# Editing a nanobody against a phage integrase

An arginine juts from a helix of the target, a bacterial phage integrase, and the starting nanobody surrounds it with acidic, polar and aromatic side chains. Every complex here is a predicted structure, and each effect on binding is computed from its interface rather than measured.

The target sequence, possibly a single domain: MTPLRQRMLEDMGIRNFAENTQLSYVQQVSAFARYFDRSPEELGPEQVRVYQSHLVQTKKLAPSSVGTATAALRFLYRVTLKRDWR

The starting nanobody: DVQLVESGGGLVQPGGSLRLSCVASGFPVSDYNIGWVRQAPGKGLEWVSEIDSFDGIYYADSVKGRFAISRDNAKNTLYLQMNRLKPEDTAVYYCARGEIGEGGIKYAGQGTQVTVSS

Structure prediction before any mutation:
């Protein structure tokens, strides 16, 4: 397990996220990382915006599904990586 | 320069196991999508397995439950544990980085031969 994935799981665990929510969030971050073929540590707000557009315009996901992906990425960058979120 | 070197292939009987290794240089295996593709005699490339930079793991349906991908980031090495091998698993196995199918693999090694036969 990468150190970043471990940190994110720990941060969610401290906040009493349900296990299904934790699994869903790490899966969303994996999909994001796979899409850009780079570590999320090297990505930022512009990549998140591009990815959100892809989910809406190319994959045509429902708003609730896009919302879940957005929430997972916001948690990663704001809580685990402690960065300003757009 | 990006370089990938596969090893661990060989001849095994059906039901046997092999562990393939891929030593990477020129990039950290932890930062990219990296995985395994194979080419059986007279056939095109078949995607086998992949791991992403957040430890998401993916398998082709034909190998799920039998193969396990992993990596050692400290050794910059990717592995494929292959169990319950079948004759149809006979192929040259390549460690690959980059998108498969979009103009082909960007980076791959020389391949390692796996032969499953009585």
């Amino acid at each position: 397990m990468t150190p970043l994935r471990q940190r994110m799981l720990e941060d969610m665990g401290i906040r009493n996220f349900a296990e299904n929510t934790q699994l869903s969030y790490v899966q969303q971050v994996s999909a994001f990382a796979r899409y850009f073929d780079r570590s999320p540590e090297e990505l930022g707000p512009e990549q998140v915006r591009v990815y959100q557009s892809h989910l809406v315009q190319t994959k045509k996901l429902a708003p609730s599904s896009v919302g879940t992906a957005t929430a997972a990425l916001r948690f990663l960058y704001r809580v685990t990586l402690k960065r300003d979120w757009r | 320069d990006v370089q990938l070197v596969e090893s661990g292939g060989g001849l095994v009987q059906p039901g046997g196991s092999l562990r393939l290794s891929c030593v990477a240089s020129g990039f950290p295996v932890s930062d990219y999508n990296i995985g395994w593709v194979r080419q059986a005699p007279g056939k095109g490339l078949e995607w086998v397995s992949e791991i992403d930079s957040f430890d998401g793991i993916y398998y082709a349906d034909s190998v799920k439950g039998r193969f396990a991908i992993s990596r050692d980031n400290a050794k910059n090495t990717l592995y494929l544990q292959m169990n319950r091998l079948k004759p149809e698993d006979t192929a040259v196995y390549y460690c690959a980085r980059g998108e498969i199918g979009e103009g082909g693999i960007k980076y791959a090694g020389q391949g390692t031969q796996v032969t499953v036969s009585s």

Numbering runs sequentially along each chain, not by an antibody scheme. The arginine is the target's Arg34, which forms a salt bridge with the binder's Glu50. Nearby, the binder's Phe54 lies against a largely hydrophobic patch made of target Leu4, Arg5, Met8, Val26, Val29 and Ser30.

## N33K

The binder's Asn33 rests against target Arg34 and Asp37, with hydrogen bonds involving backbone atoms. What happens when it becomes lysine?

Predicted affinity decreases sharply, and no reliable binding arrangement emerges. Lysine may be too long for a spot so near the target's backbone.

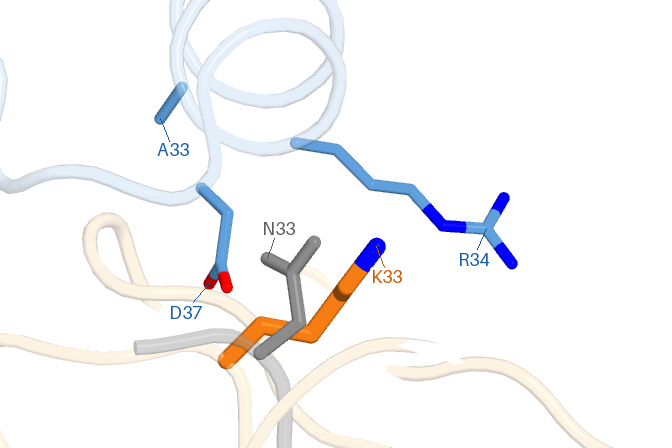
N33K beside target Ala33, Arg34 and Asp37, with the old side chain gray, the new one orange and target residues blue. These views use one predicted model apiece and draw its polar contacts as dashes; some don't hold up in repeat predictions, and the text doesn't count them.

## D31G+Y32R

The binder's Asp31 shares a backbone hydrogen bond with target Ser39 and sits near the like-charged Glu42, while binder Tyr32 leans on target Arg38. How do glycine and arginine compare?

Predicted affinity increases, making this variant the running best. Gly31 only grazes target Asp37, Arg38 and Ser39, and Arg32 settles against Asp37. Removing a negative charge and adding a positive one probably suits these target acids, though neither edit can be credited alone.

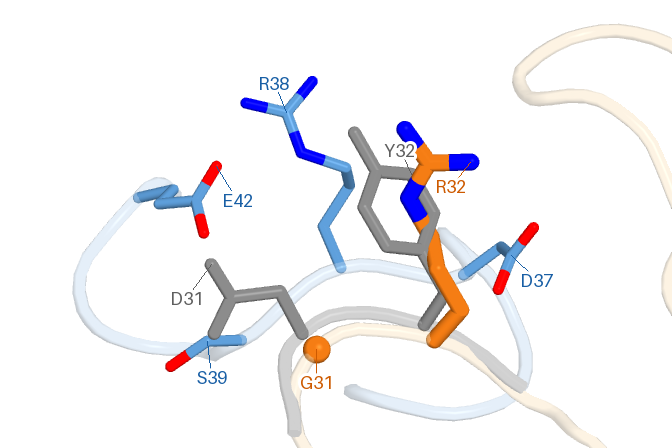
D31G+Y32R with target Asp37, Arg38, Ser39 and Glu42.

## F54T

The binder's Phe54 covers the hydrophobic patch and has a backbone hydrogen bond with target Arg5. Can threonine stand in?

There is a large decrease in predicted affinity. The nanobody's placement becomes uncertain, plausibly because a small, polar side chain leaves much of the patch bare.

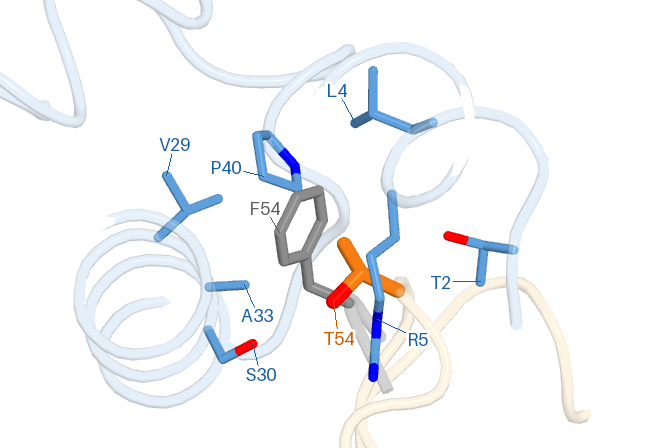
F54T among target Leu4, Arg5, Val29 and Ser30.

## F54H

What if histidine, another flat ring, replaces the binder's Phe54 against target Leu4, Met8 and their neighbors?

Predicted affinity decreases steeply, leaving no trustworthy model of the complex. Histidine is smaller and more polar, which suggests that a ring alone is not enough.

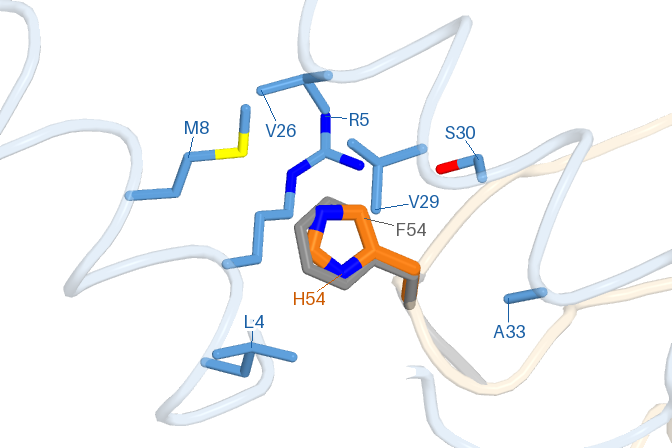
F54H with target Leu4, Met8, Val26 and Val29.

## G104R

The binder's Gly104 makes no consistent contact with the target. Does an arginine there matter?

Predicted affinity increases, and G104R joins D31G+Y32R in the running best. Arg104 finds no lasting partner either, although binder Ser53 now presses against target Ser39. The effect may be indirect; the contacts do not really explain it.

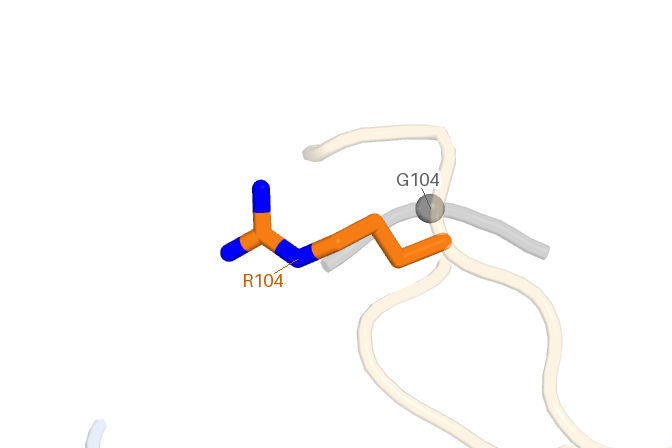
G104R, with no target residue near enough to draw.

## F54I

Can isoleucine, also hydrophobic, take over from the binder's Phe54 on the patch around target Val26 and Val29?

Predicted affinity decreases greatly, and the binding geometry is left unresolved. A shorter, branched side chain probably cannot match the reach and flat face of a phenyl ring.

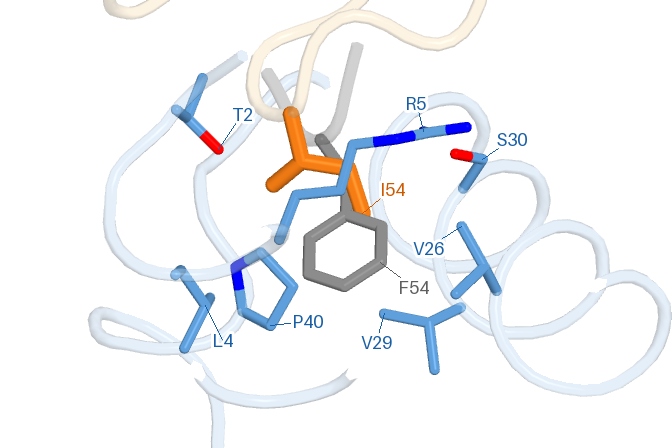
F54I near target Leu4, Arg5, Val26 and Val29.

## N33Y

How does tyrosine fare in place of the binder's Asn33, which touches target Asp37 and hydrogen-bonds to the backbone of Arg34?

The edit brings a large decrease in predicted affinity. Tyr33 still touches Arg34 but loses that hydrogen bond, and binder Ser53 lets go of target Ser39. The bulky ring seems to disturb the fit of its neighbors.

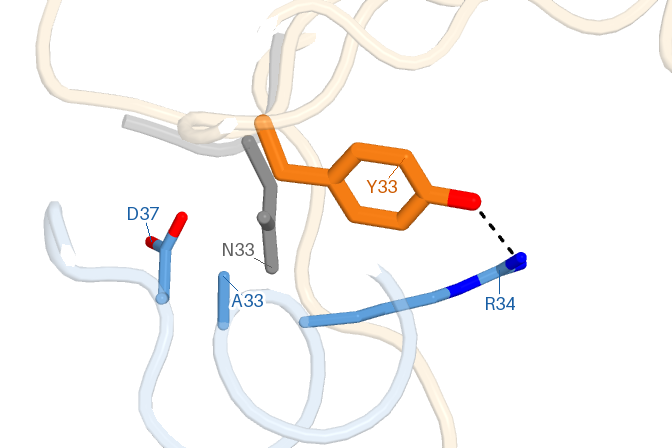
N33Y beside target Ala33, Arg34 and Asp37.

## R32D+D55F

In the running best, Arg32 touches target Asp37, lies near Arg38 and pairs with Glu42. The binder's Asp55 hydrogen-bonds to the backbone of target Met1 and Thr2. What follows from making them aspartate and phenylalanine, respectively?

Predicted affinity decreases sharply, and the nanobody docks differently. Asp32 has no stable contact, while Phe55 lies on target Ala33, Arg34 and Asp37 through Ser39. The charge reversal, the lost hydrogen bonds or both could be responsible.

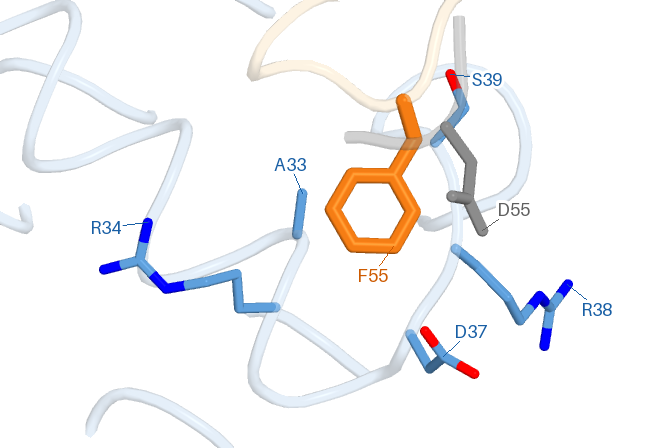
D55F with target Ala33, Arg34, Asp37, Arg38 and Ser39, the old binder laid onto the new pose.

## E50W

The binder's Glu50 forms a salt bridge with target Arg34. Could tryptophan, whose ring often stacks on arginine, serve instead?

Predicted affinity decreases by a wide margin. Trp50 does touch Arg34, and binder Asp52 picks up a salt bridge to it, but binder Ser53 loses its hold on target Ser39. Since Arg34 still has an acidic partner, the ring's bulk is the likelier problem.

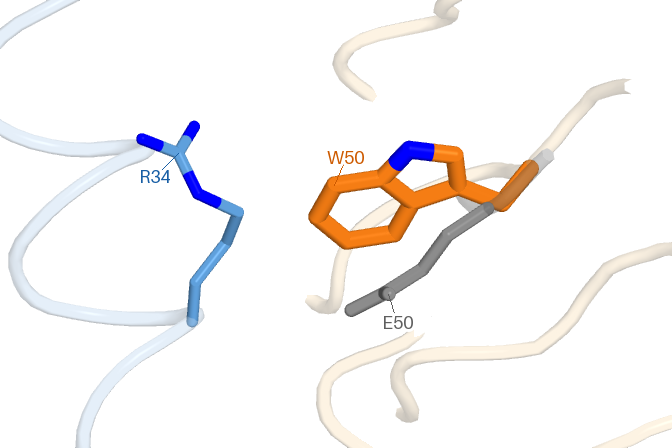
E50W next to target Arg34.

## D52S+F54S

The binder's Asp52 sits against target Ser30 and Arg34, beside Phe54 on its hydrophobic patch. What if both binder residues become serine?

A steep decrease in predicted affinity follows, with no dependable placement of the nanobody. Losing the phenyl ring could account for it, so the share due to D52S is unknown.

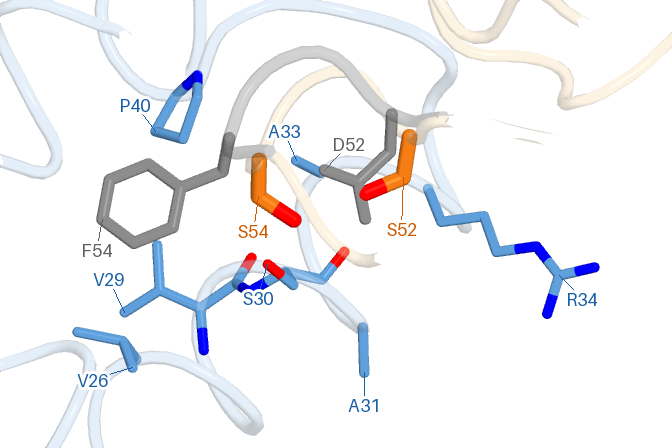
D52S+F54S laid onto the earlier design's pose, near target Val26, Val29, Ser30 and Arg34.

## D52Y

With Phe54 kept, can the binder's Asp52 give way to tyrosine against target Ser30 and Arg34?

Predicted affinity decreases heavily, and the complex cannot be modelled with confidence. Tyrosine likely crowds the helix while removing a negative charge beside Arg34.

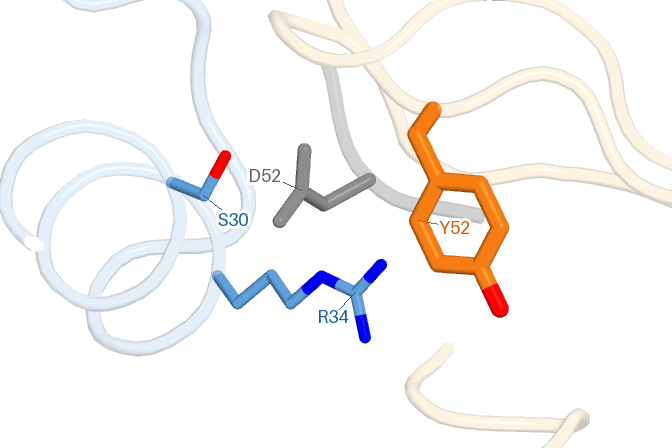
D52Y with target Ser30 and Arg34.

## F54Q

Does flexible glutamine suit the place where the binder's Phe54 meets target Leu4, Arg5 and Met8?

The decrease in predicted affinity is large, and no convincing docking appears. A polar amide is probably a poor match for this oily surface.

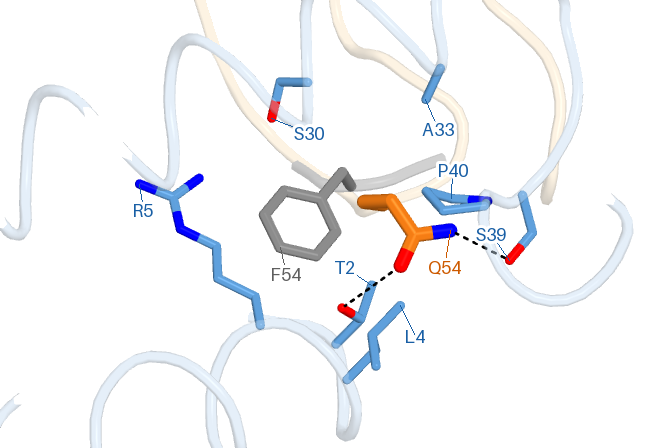
F54Q near target Thr2, Leu4, Arg5 and Ser30.

## N33D

The binder's Asn33 hydrogen-bonds to the backbone of target Arg34. What does aspartate, similar in shape but charged, do there?

Predicted affinity decreases strongly. Asp33 gains a salt bridge with Arg34 but loses the bond to its backbone, and binder Gly56 loses its hydrogen bond with target Ser30. The position appears to need an amide, which can donate a hydrogen bond where a carboxylate cannot.

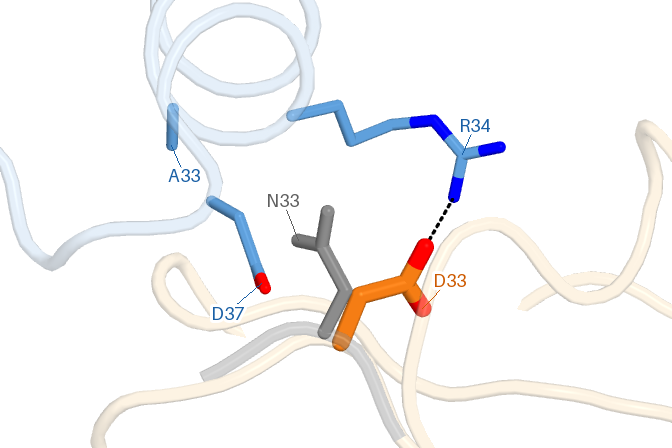
N33D beside target Ala33, Arg34 and Asp37.

## F54M

The binder's Phe54 spans the patch from target Leu4 to Val26. Can methionine, long and nonpolar, do the same?

Predicted affinity decreases greatly. Met54 stays on the patch and touches target Pro40, but misses Met8 and Val26. Incomplete coverage is a likely cause.

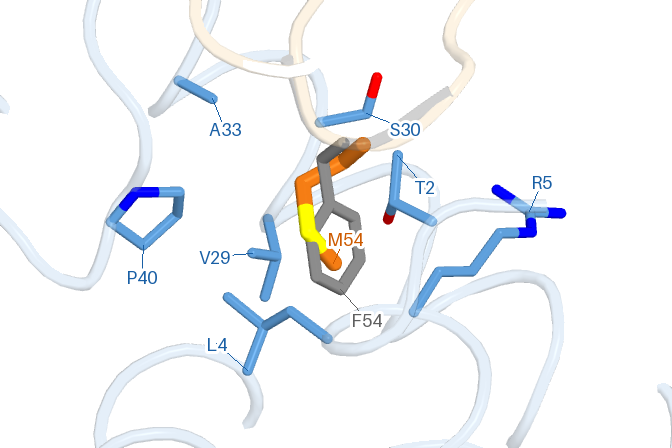
F54M among target Leu4, Arg5, Val29 and Pro40.

## N33F

What about phenylalanine where the binder's Asn33 meets target Arg34 and Asp37?

This variant shows a sharp decrease in predicted affinity. Phe33 rests on target Ala33 and Arg34 without the hydrogen bond to Arg34's backbone, and binder Asp52 loses its packing on the helix. A new salt bridge from binder Arg97 to target Asp37 apparently cannot compensate.

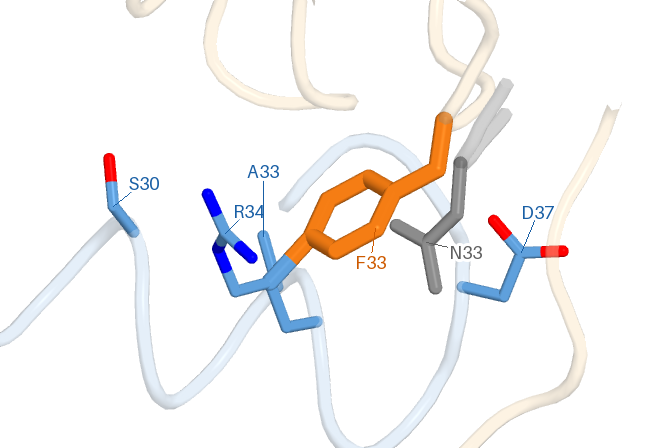
N33F with target Ser30, Ala33, Arg34 and Asp37.

## Y58L

The binder's Tyr58 lies against target Arg34. How does the smaller leucine compare?

Predicted affinity increases, so Y58L is carried into the running best. Leu58 still touches Arg34, whose salt bridge passes from binder Glu50 to Asp52. Binder Arg97 pairs with target Asp37, while Asn33 gives up its packing there and its bond to Arg34's backbone. Leucine may let the charges settle into better pairings, and that Asn33 bond appears dispensable in this arrangement.

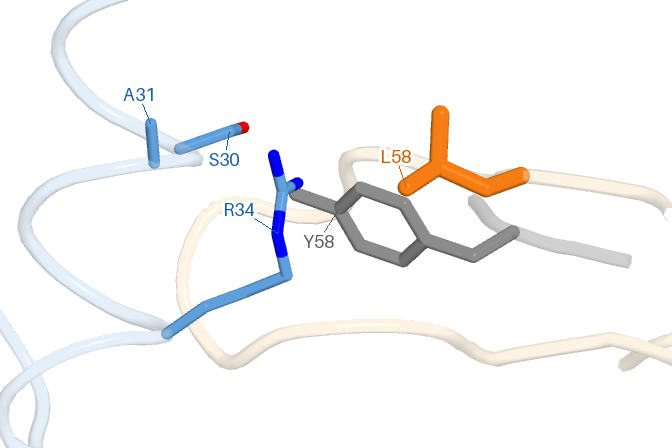
Y58L near target Ser30, Ala31 and Arg34.

## F54E

The patch beneath the binder's Phe54 includes the target's positively charged Arg5. Would glutamate suit it?

Predicted affinity decreases steeply. Glu54 hydrogen-bonds to target Thr2 and Ser39 and touches Pro40, but forms no salt bridge with Arg5. These contacts seem a poor trade for burying a hydrophobic ring.

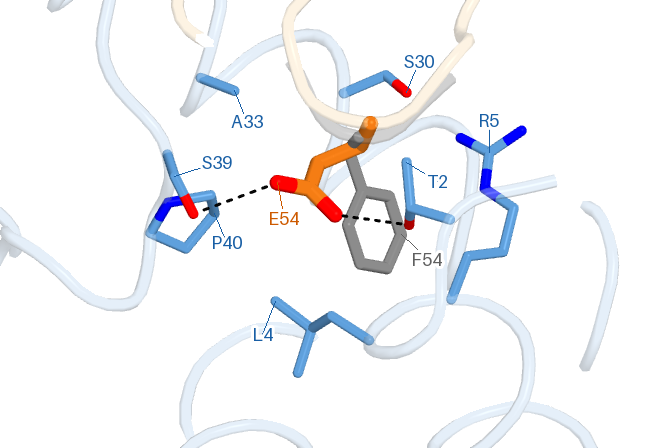
F54E with target Thr2, Arg5, Ser39 and Pro40.

## L58D+R104L

The binder's Leu58 touches target Arg34, while its Arg104 has no regular partner. What happens with aspartate at 58 and leucine at 104?

Together they produce a large decrease in predicted affinity. Asp58 forms a salt bridge with Arg34, but binder Asp55 loses its hydrogen bonds to target Met1 and Thr2. The extra acid may pull the loop out of place, though its effect cannot be separated from that of R104L.

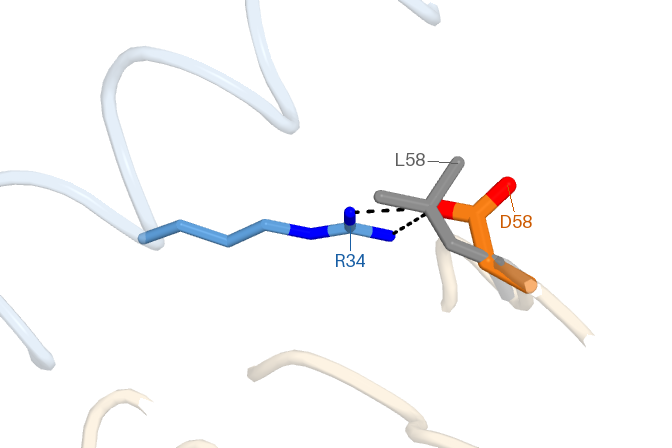
L58D next to target Arg34.

## D31G+Y32R+Y58L+G104R

The best design overall comes from the Y58L variant and carries these four edits. Its predicted affinity is far above that of the start, and its interface is modelled with confidence.

Its sequence: DVQLVESGGGLVQPGGSLRLSCVASGFPVSGRNIGWVRQAPGKGLEWVSEIDSFDGILYADSVKGRFAISRDNAKNTLYLQMNRLKPEDTAVYYCARGEIGEGRIKYAGQGTQVTVSS

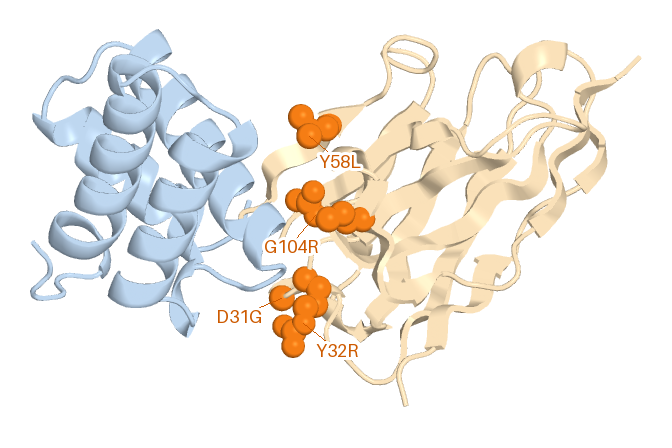
The whole final complex, with the target pale blue, the binder pale orange and side chains that differ from the start as orange spheres.

## What this target wants from a binder

The predictions favor phenylalanine at binder position 54, covering the patch around target Leu4, Met8, Val26 and Val29. Every replacement tried, polar or hydrophobic, fares much worse. On either side, binder Ser53 and Asp55 supply hydrogen bonds to the target's backbone, although neither is tested alone.

Around target Arg34, they favor compact binder side chains: asparagine at 33, aspartate at 52 and leucine at 58. Near target Asp37 they favor positive charge, supplied in the final design by Arg32, Arg97 and Lys106, with glycine replacing the acid at 31. Binder Glu102 adds a salt bridge to target Lys59, and arginine at 104 helps for reasons that remain unclear.

The predictions argue against putting large aromatic rings at binder positions 33, 50 or 52, placing either charge at 33, or gaining a salt bridge to target Arg34 at the expense of the surrounding fit.